# A minibinder for a Sulfurimonas metalloendopeptidase

The target was a peptidoglycan DD-metalloendopeptidase family protein from Sulfurimonas sp., possibly a single domain of it. Its site was a face of strands and loops, with hydrophobic side chains bordered by charged ones, against which a 66-residue binder laid two helices.

Target sequence: AFANKKEIIEEENLPNVKRHASSYQAIKTKKYKGPKTIAPLDSYTISKKYGTYTDPIYGIKIFNESISLKSKKPNAKVKTVFNGKVIYADKTAVLDNIVIVEHKGGLHTIYANLSQISPNIKKGKKIKKGYSIGRVNEELIFEVTQKSYHINPIRLFK

Starting binder: MKSKEEEEYEAIVDFFQREAEEAKELYENVDENLSPEERRRIRREIKRPMLRLLRVLFRLIEELER

In silico complex, binder last:
């Protein structure tokens, strides 16, 4: 259902999407070789790791493209990890609030499952490393890509 | 009047938001008789394709803004 609906919309409304539709089918990864930076939360544990793991209930292998950071404090600030420009900020039904920030070098960071987005955070805003973009109640879903390759987000942290 | 690029951006975002609303029914209707671990796993598996879709859509938005 999702795949069929996406194909129809991609063909009708998004002229370049046909070339990019094949990227749905393959996970492209690369190693991060850029500068280290801060984590998006001040105090956290890793509740879900990036990469392949075996699902303990069904014994199958799953690839996780993000990490989940469980905050040690309630209603914790979430900070952008590099200077950048907000390219998306909105609430969604399943992923809660999402902020996406574009950084140098084709790097993008995605901050999902936010309980709120900070005031003034909207598409087009330029922000500096450490700027509070929102808050999270329990877990932050954090994802990093560079030029459409997935990067293990833990590699960004000092 | 909106530019063609702005109209395409809005269509991309609207598509994602509609997909998210459809996934909401699945997310909210996970069987309450399943164990807490099984419910968390199913909800995570509903979120995963939505995150993948979001990444593809923002790659397209990035292409529009070049």

All structures and outcomes here were computed, and none was confirmed by experiment. Each candidate was made from, and compared with, the best design so far, called the parent sequence. Residues belong to the binder unless labelled as the target's.

## Contacts along both helices

The first candidate combined I12L and K24I in helix 1 with L53Y in helix 2. I12 had rested on target L14 and K24 on target A93, while L53 had no stable partner. Against the target, the set made for a worse predicted binder. No reliable pose emerged, leaving the cause unclear.

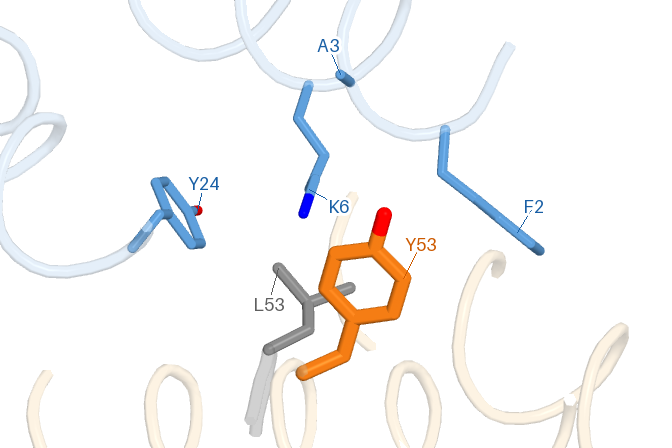
L53Y overlaid on the parent's pose near target F2, K6 and Y24, with the old side chain gray, the new one orange and target residues blue. In every panel, a dashed line is a polar contact in that particular model; some don't hold up in repeat predictions, and the text doesn't count them.

K24R, E45Q and R55Q came next. K24 had touched target A93, E45 had grazed target Y53 and I62, and R55 had lain across target I110, T145 and H150 with a salt bridge to target E143. In terms of predicted binding, the candidate was inferior to the parent sequence. Its placement was uncertain. Glutamine cannot form that salt bridge, a plausible cost.

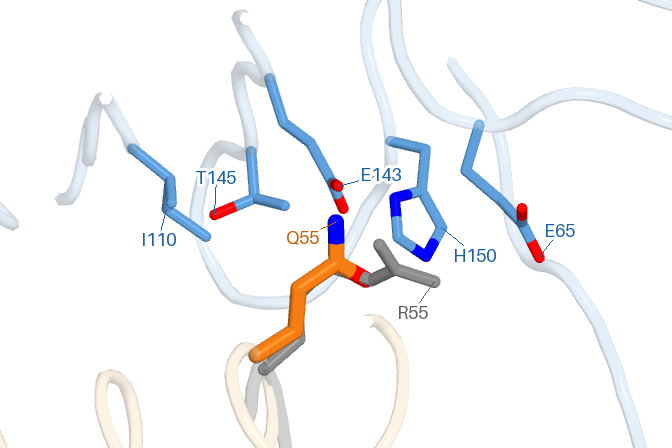
R55Q overlaid on the parent's pose, with target I110, E143, T145 and H150.

A23L, R41L and R59E altered a light contact with target V94, packing on target I57 and Y58, and packing on target S148, respectively. The variant's modelled affinity was higher, and it became the parent sequence. The new side chains made little contact, but the pose shifted: I42 reached target I57, and R44 hydrogen-bonded to the backbone of target S47. The gain may have come from this repositioning, though no one substitution could be credited.

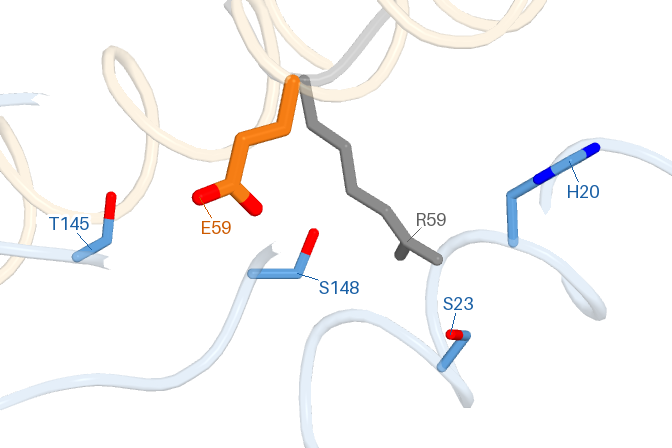
R59E with target H20, S23, T145 and S148.

F15M, E45M and E59D followed. F15 had leaned on target E10 and V17, E45 had formed a salt bridge with target K48 and a hydrogen bond with target Y53, and E59 had skimmed target S148. The predicted binding verdict was unfavorable. The binder docked differently, with M45 brushing target I98 and I100. Methionine could keep neither polar bond, which may have freed helix 2 to move.

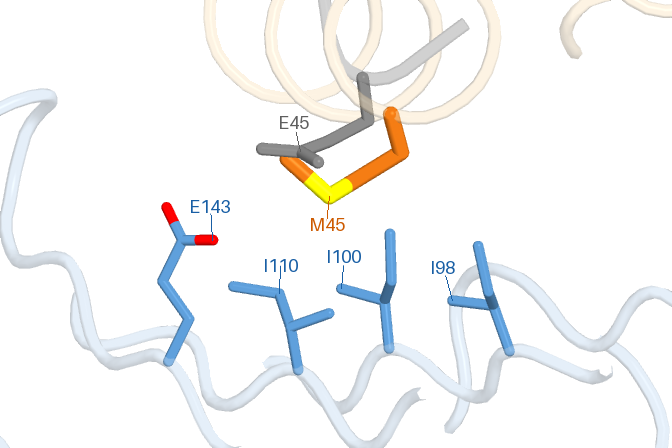
E45M with target I98, I100, I110 and E143, the old binder overlaid on the new pose.

## Helix 2 and the target's strands

F15V, L51V and E62D shortened three side chains. F15 had contacted target E10 and V17, L51 had sat on target L95 and E143, and E62 had no regular contact. As far as predicted binding went, the set was strongly detrimental, and no dependable pose was found. Valine has less reach than leucine and suits helices poorly, so central packing may have suffered.

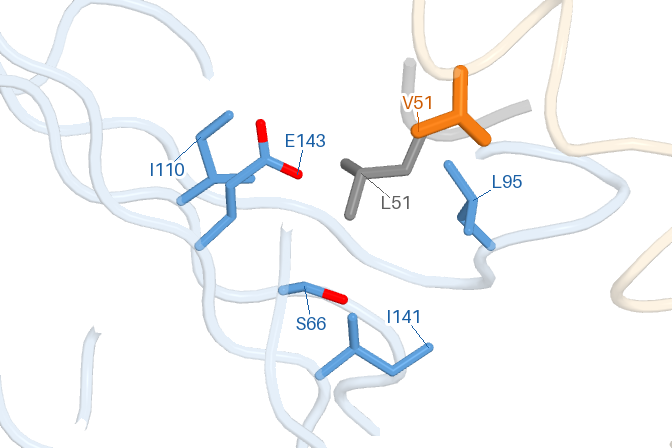
L51V overlaid on the parent's pose, with target L95, I110, I141 and E143.

Another candidate carried E19P, L26Y and R52L. E19 had grazed target E10, L26 had been free, and R52 had bonded to the backbone of target Q25 and paired with target E65. The prediction amounted to a large setback, with the binder's position unresolved. Proline could have disrupted helix 1, but its effect was not separated from the others.

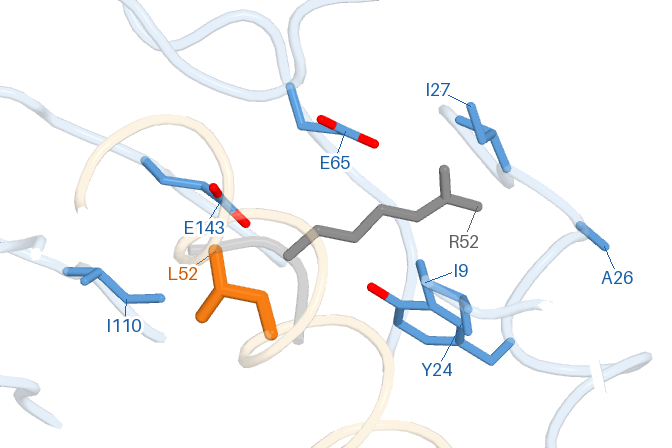
R52L overlaid on the parent's pose, with target Y24, E65 and E143.

I42W enlarged a helix 2 residue that had rested on target I57. It made for an essentially unchanged predicted binder and was not kept. The tryptophan met target V17 and Y58 in a shifted pose, while R48 lost its packing on target N64. Gains and losses apparently cancelled.

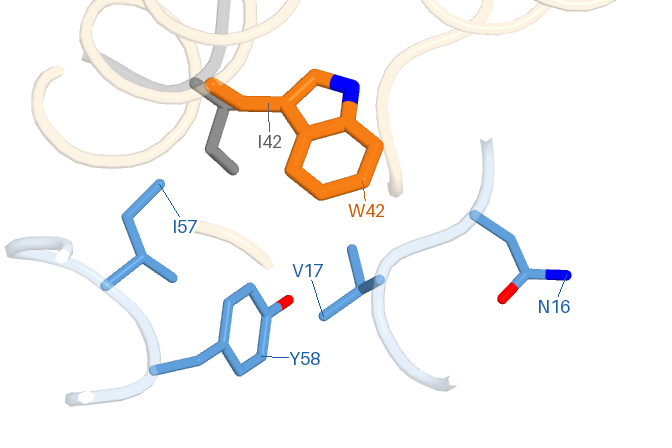
I42W with target N16, V17, I57 and Y58.

E45F, R52E and F58I were tried together. E45 had bonded to target K48 and Y53, R52 to target Q25 and E65, and F58 had covered target Y88 and I100. In predicted binding, this candidate was far inferior to the parent sequence and had no trustworthy pose. Losing the polar bonds at 45 or the ring at 58 could have contributed.

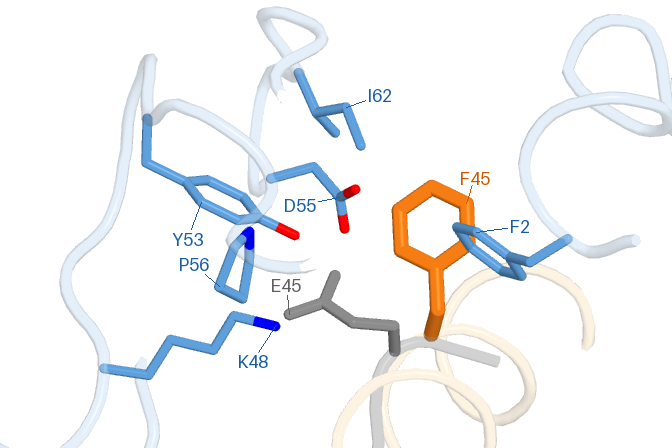
E45F overlaid on the parent's pose, with target K48, Y53, D55 and P56.

L26Y, F58Y and E59R changed a free position, the ring on target Y88 and I100, and a light contact with target S148. Modelled affinity was lower. In a shifted pose, Y26 met target K18, Y58 hydrogen-bonded to target T145, and R59 paired with target E11 and E12. These additions perhaps failed to repay lost contacts, including Y27 on target V94 and R44 on target S47.

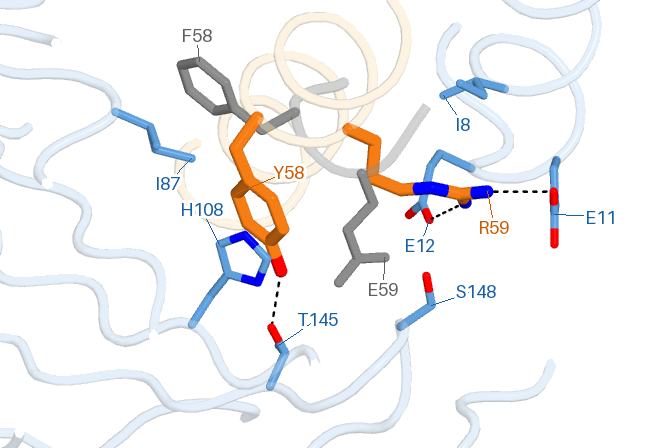
F58Y and E59R with target E11, E12, I87, H108 and T145.

R18K, R44H and R55K replaced three arginines. R18 had no lasting contact, R44 had bonded to target S47 and E139, and R55 to target E143 and H150. The computed verdict was strongly unfavorable, and the pose was uncertain. Histidine is shorter and mostly neutral, and lysine lacks arginine's broad hydrogen-bonding group, so either helix 2 anchor may have weakened.

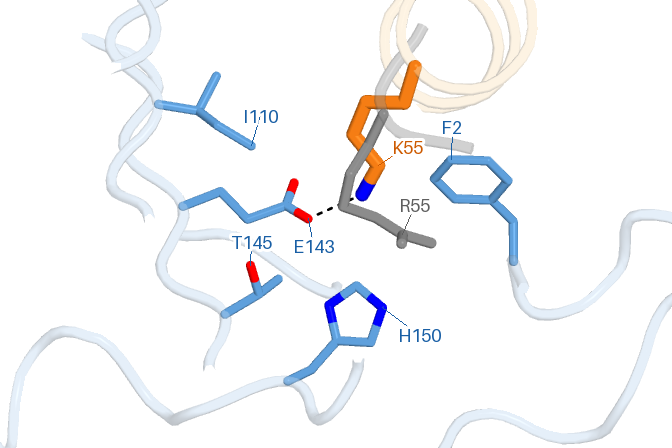
R55K with target I110, E143, T145 and H150.

## Around the target's loops

A11E, L41Y and L53E involved an unengaged alanine, a leucine skimming target I57 and a leucine on target Y24. For predicted binding, they were highly detrimental, and the binder found no clear placement. Putting a charge against the target's aromatic ring was one possible cause.

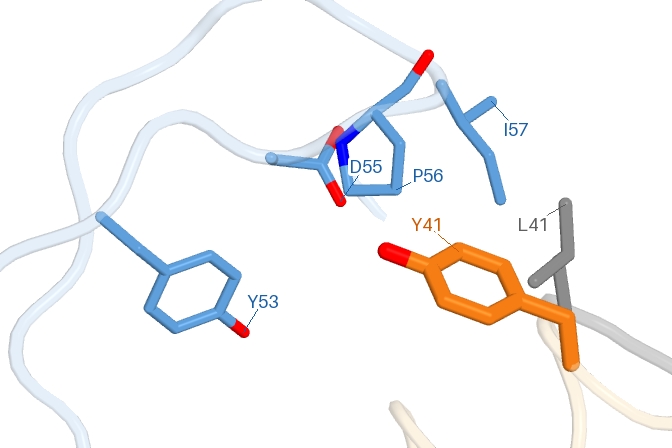
L41Y overlaid on the parent's pose, with target Y53, D55, P56 and I57.

F16M changed a helix 1 residue that also lay on target Y24. The prediction amounted to a neutral change, and the parent sequence stayed. Methionine kept the contact as the pose shifted, suggesting that it did not require a ring.

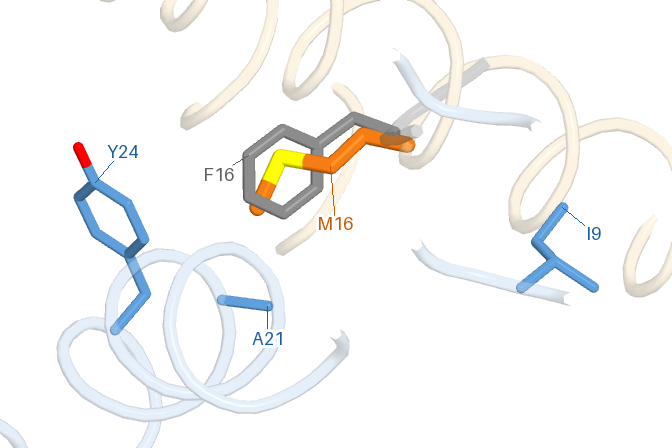
F16M with target I9, A21 and Y24.

A11Y, K47E and R52K followed. A11 had been free, K47 had stretched over target L95 and I141 to hydrogen-bond with target N113, and R52 had held target Q25 and E65. The set made for a much worse predicted binder, without a credible pose. Glutamate at 47 offered less nonpolar length and the opposite charge, which may have spoiled that fit.

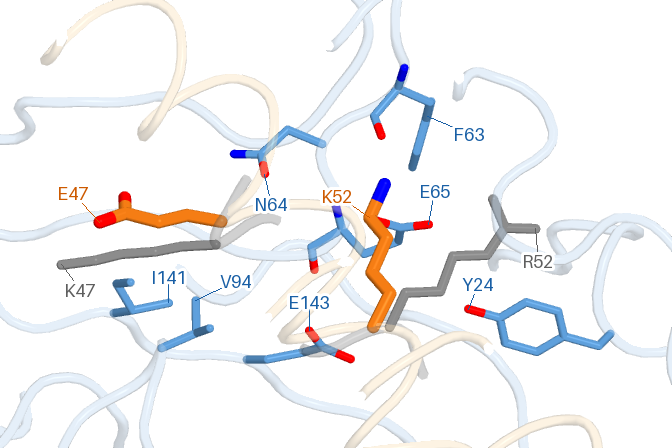
R52K and K47E overlaid on the parent's pose, with target Y24, E65, V94 and I141.

E8K reversed a charge in helix 1, where E8 had no consistent target contact. The candidate was predicted to bind far less well than the parent sequence. Its pose was unresolved, and the contacts offered no explanation.

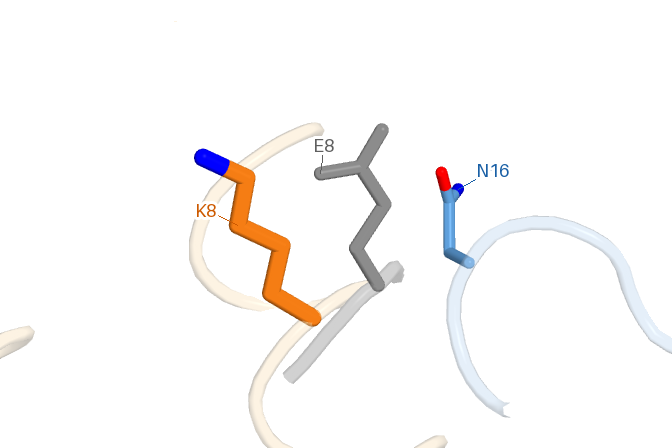
E8K overlaid on the parent's pose, with target N16.

R52E was then tried alone, removing the hydrogen bond to the backbone of target Q25 and the salt bridge with target E65. Modelled affinity was much higher, and this became the parent sequence. E52 settled against target S23 and E65, despite the like charges of target E65 and E143. The pose shifted, and E19 gained a salt bridge with target R19 and a hydrogen bond with target Y24. The shorter side chain may have allowed better seating overall. The earlier loss with E45F and F58I therefore probably involved those companions.

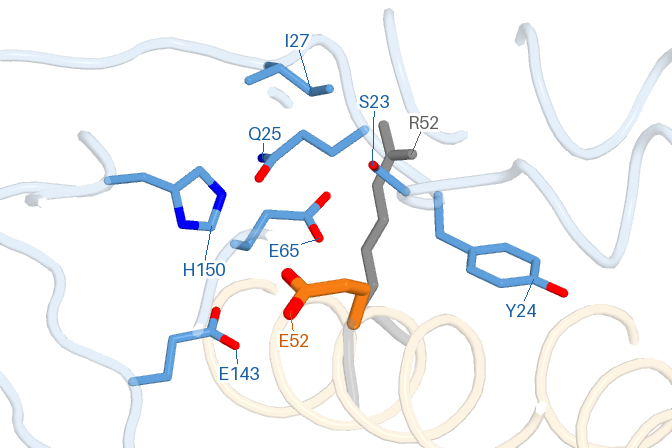
R52E with target S23, Y24, Q25, E65 and E143.

## The hydrophobic face and its rim

L41A, K47M and L53H altered residues lying on target P56, on target L95, I141 and N113, and on target Y24, respectively. The predicted verdict was sharply unfavorable, with no reliable docking. Reduced hydrophobic packing at 41 and 53, or the missing hydrogen bond at 47, could have been responsible.

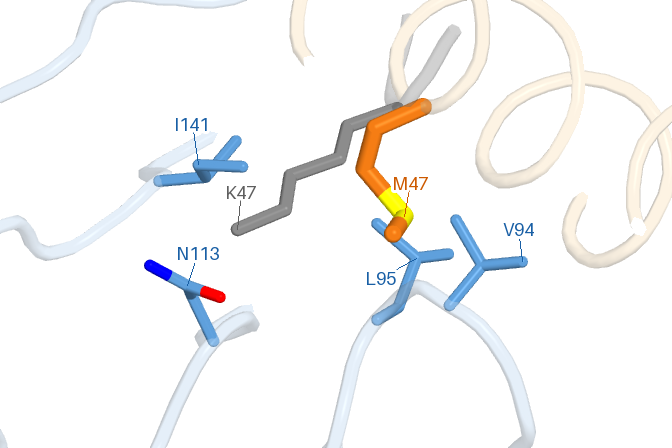
K47M overlaid on the parent's pose, with target V94, L95, N113 and I141.

E8Q, E19Y and E52K removed three acids. E8 had been free, E19 had bonded to target R19 and Y24, and E52 had touched target S23 and E65. For predicted binding, the combination was very detrimental. K52 paired with target E65, but the pose shifted, Y19 only brushed target Y24, and E22 lost its packing on target R19. The new salt bridge seemingly could not offset a looser helix 1.

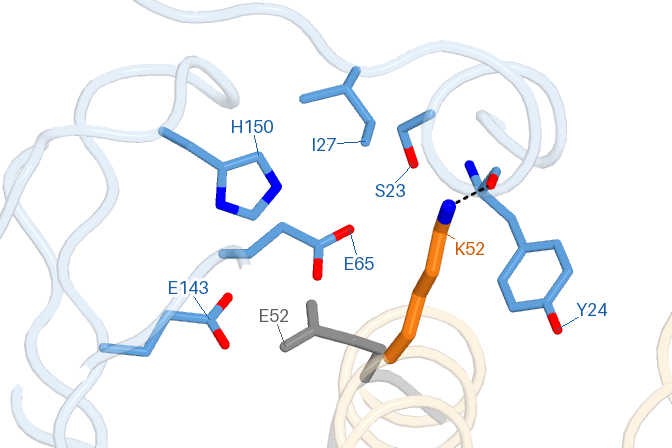
E52K with target S23, Y24, E65 and E143.

F15W, E21Q and M50A changed two helix 1 residues without stable contacts and a methionine on target V94 and L95. The prediction amounted to an improvement, and all three entered the parent sequence. W15 reached target Y24, Q21 stayed free, and A50 kept the methionine's partners. L51 gained target I110 and L54 gained target Y88. The larger ring or a closer fit over alanine might explain the gain, but neither was isolated.

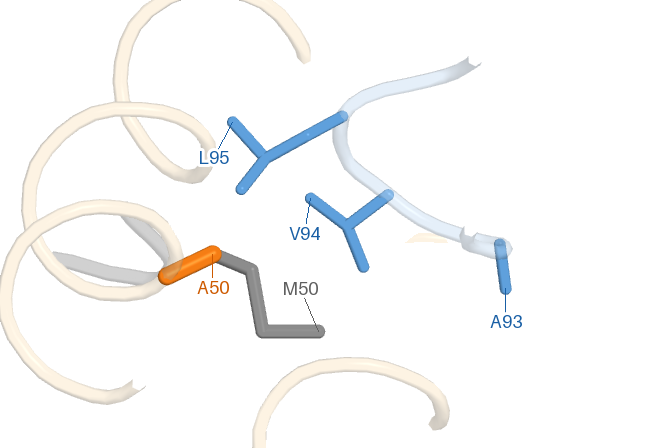
M50A with target A93, V94 and L95.

Q17N, F58Q and E65Q changed two unengaged residues and the ring on target Y88 and I100. They made for a much worse predicted binder. The pose was different, with Q58 hydrogen-bonding to target T145, Q65 on target I87 and N17 grazing target Y88. A polar amide was probably a poor replacement for phenylalanine on this hydrophobic patch.

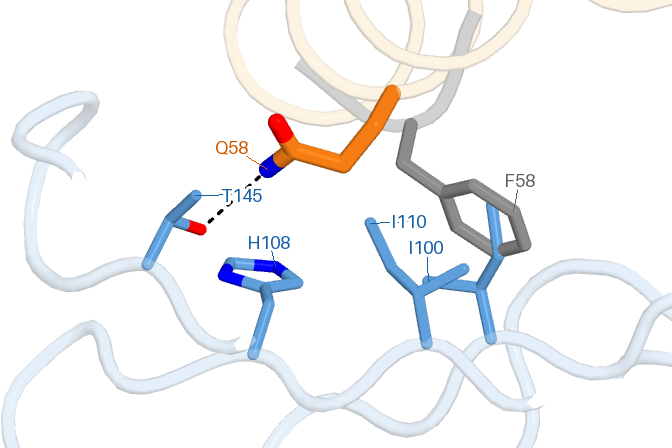
F58Q with target I100, H108, I110 and T145, the old binder overlaid on the new pose.

## The assembled interface

The best design carried F15W, E21Q, A23L, R41L, M50A, R52E and R59E. It was predicted to bind far better than the starting binder, with a confidently modelled interface.

Final binder: MKSKEEEEYEAIVDWFQREAQELKELYENVDENLSPEERRLIRREIKRPALELLRVLFELIEELER

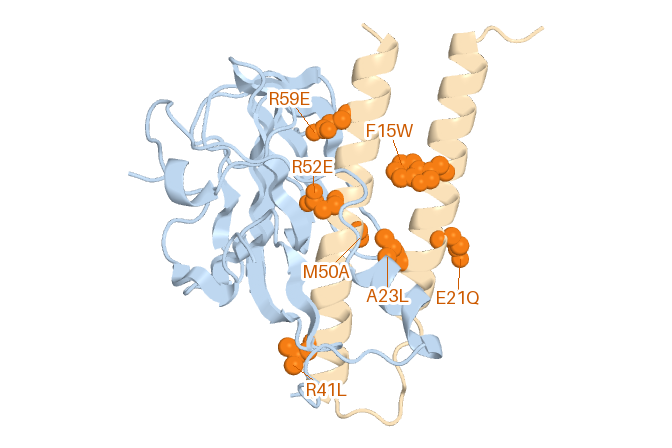
The final complex, with the target pale blue, the binder pale orange and substituted side chains as orange spheres.

The predictions favored helix 2 as the main binding element, with hydrophobic A50, L51, L54 and F58 covering target V94, L95, I110, I98, Y88 and I100. Long basic side chains flanked them: R44 at target S47 and E139, K47 at target N113, and R55 at target E143 and H150. R48, never varied, bonded to the backbone of target H20 to S22. Acidic E45 suited target K48 and Y53. Around target Y24, the model favored W15, L53 and a hydrogen bond from E19, while E22 paired with target R19.

The clearest single preference was glutamate over arginine at 52, despite nearby target acids, so local charge matching was a poor guide. The predictions argued against lysine at 8 and, less firmly because substitutions came in groups, against replacing E45, K47, R55 or F58, shortening L51, or making L53 polar.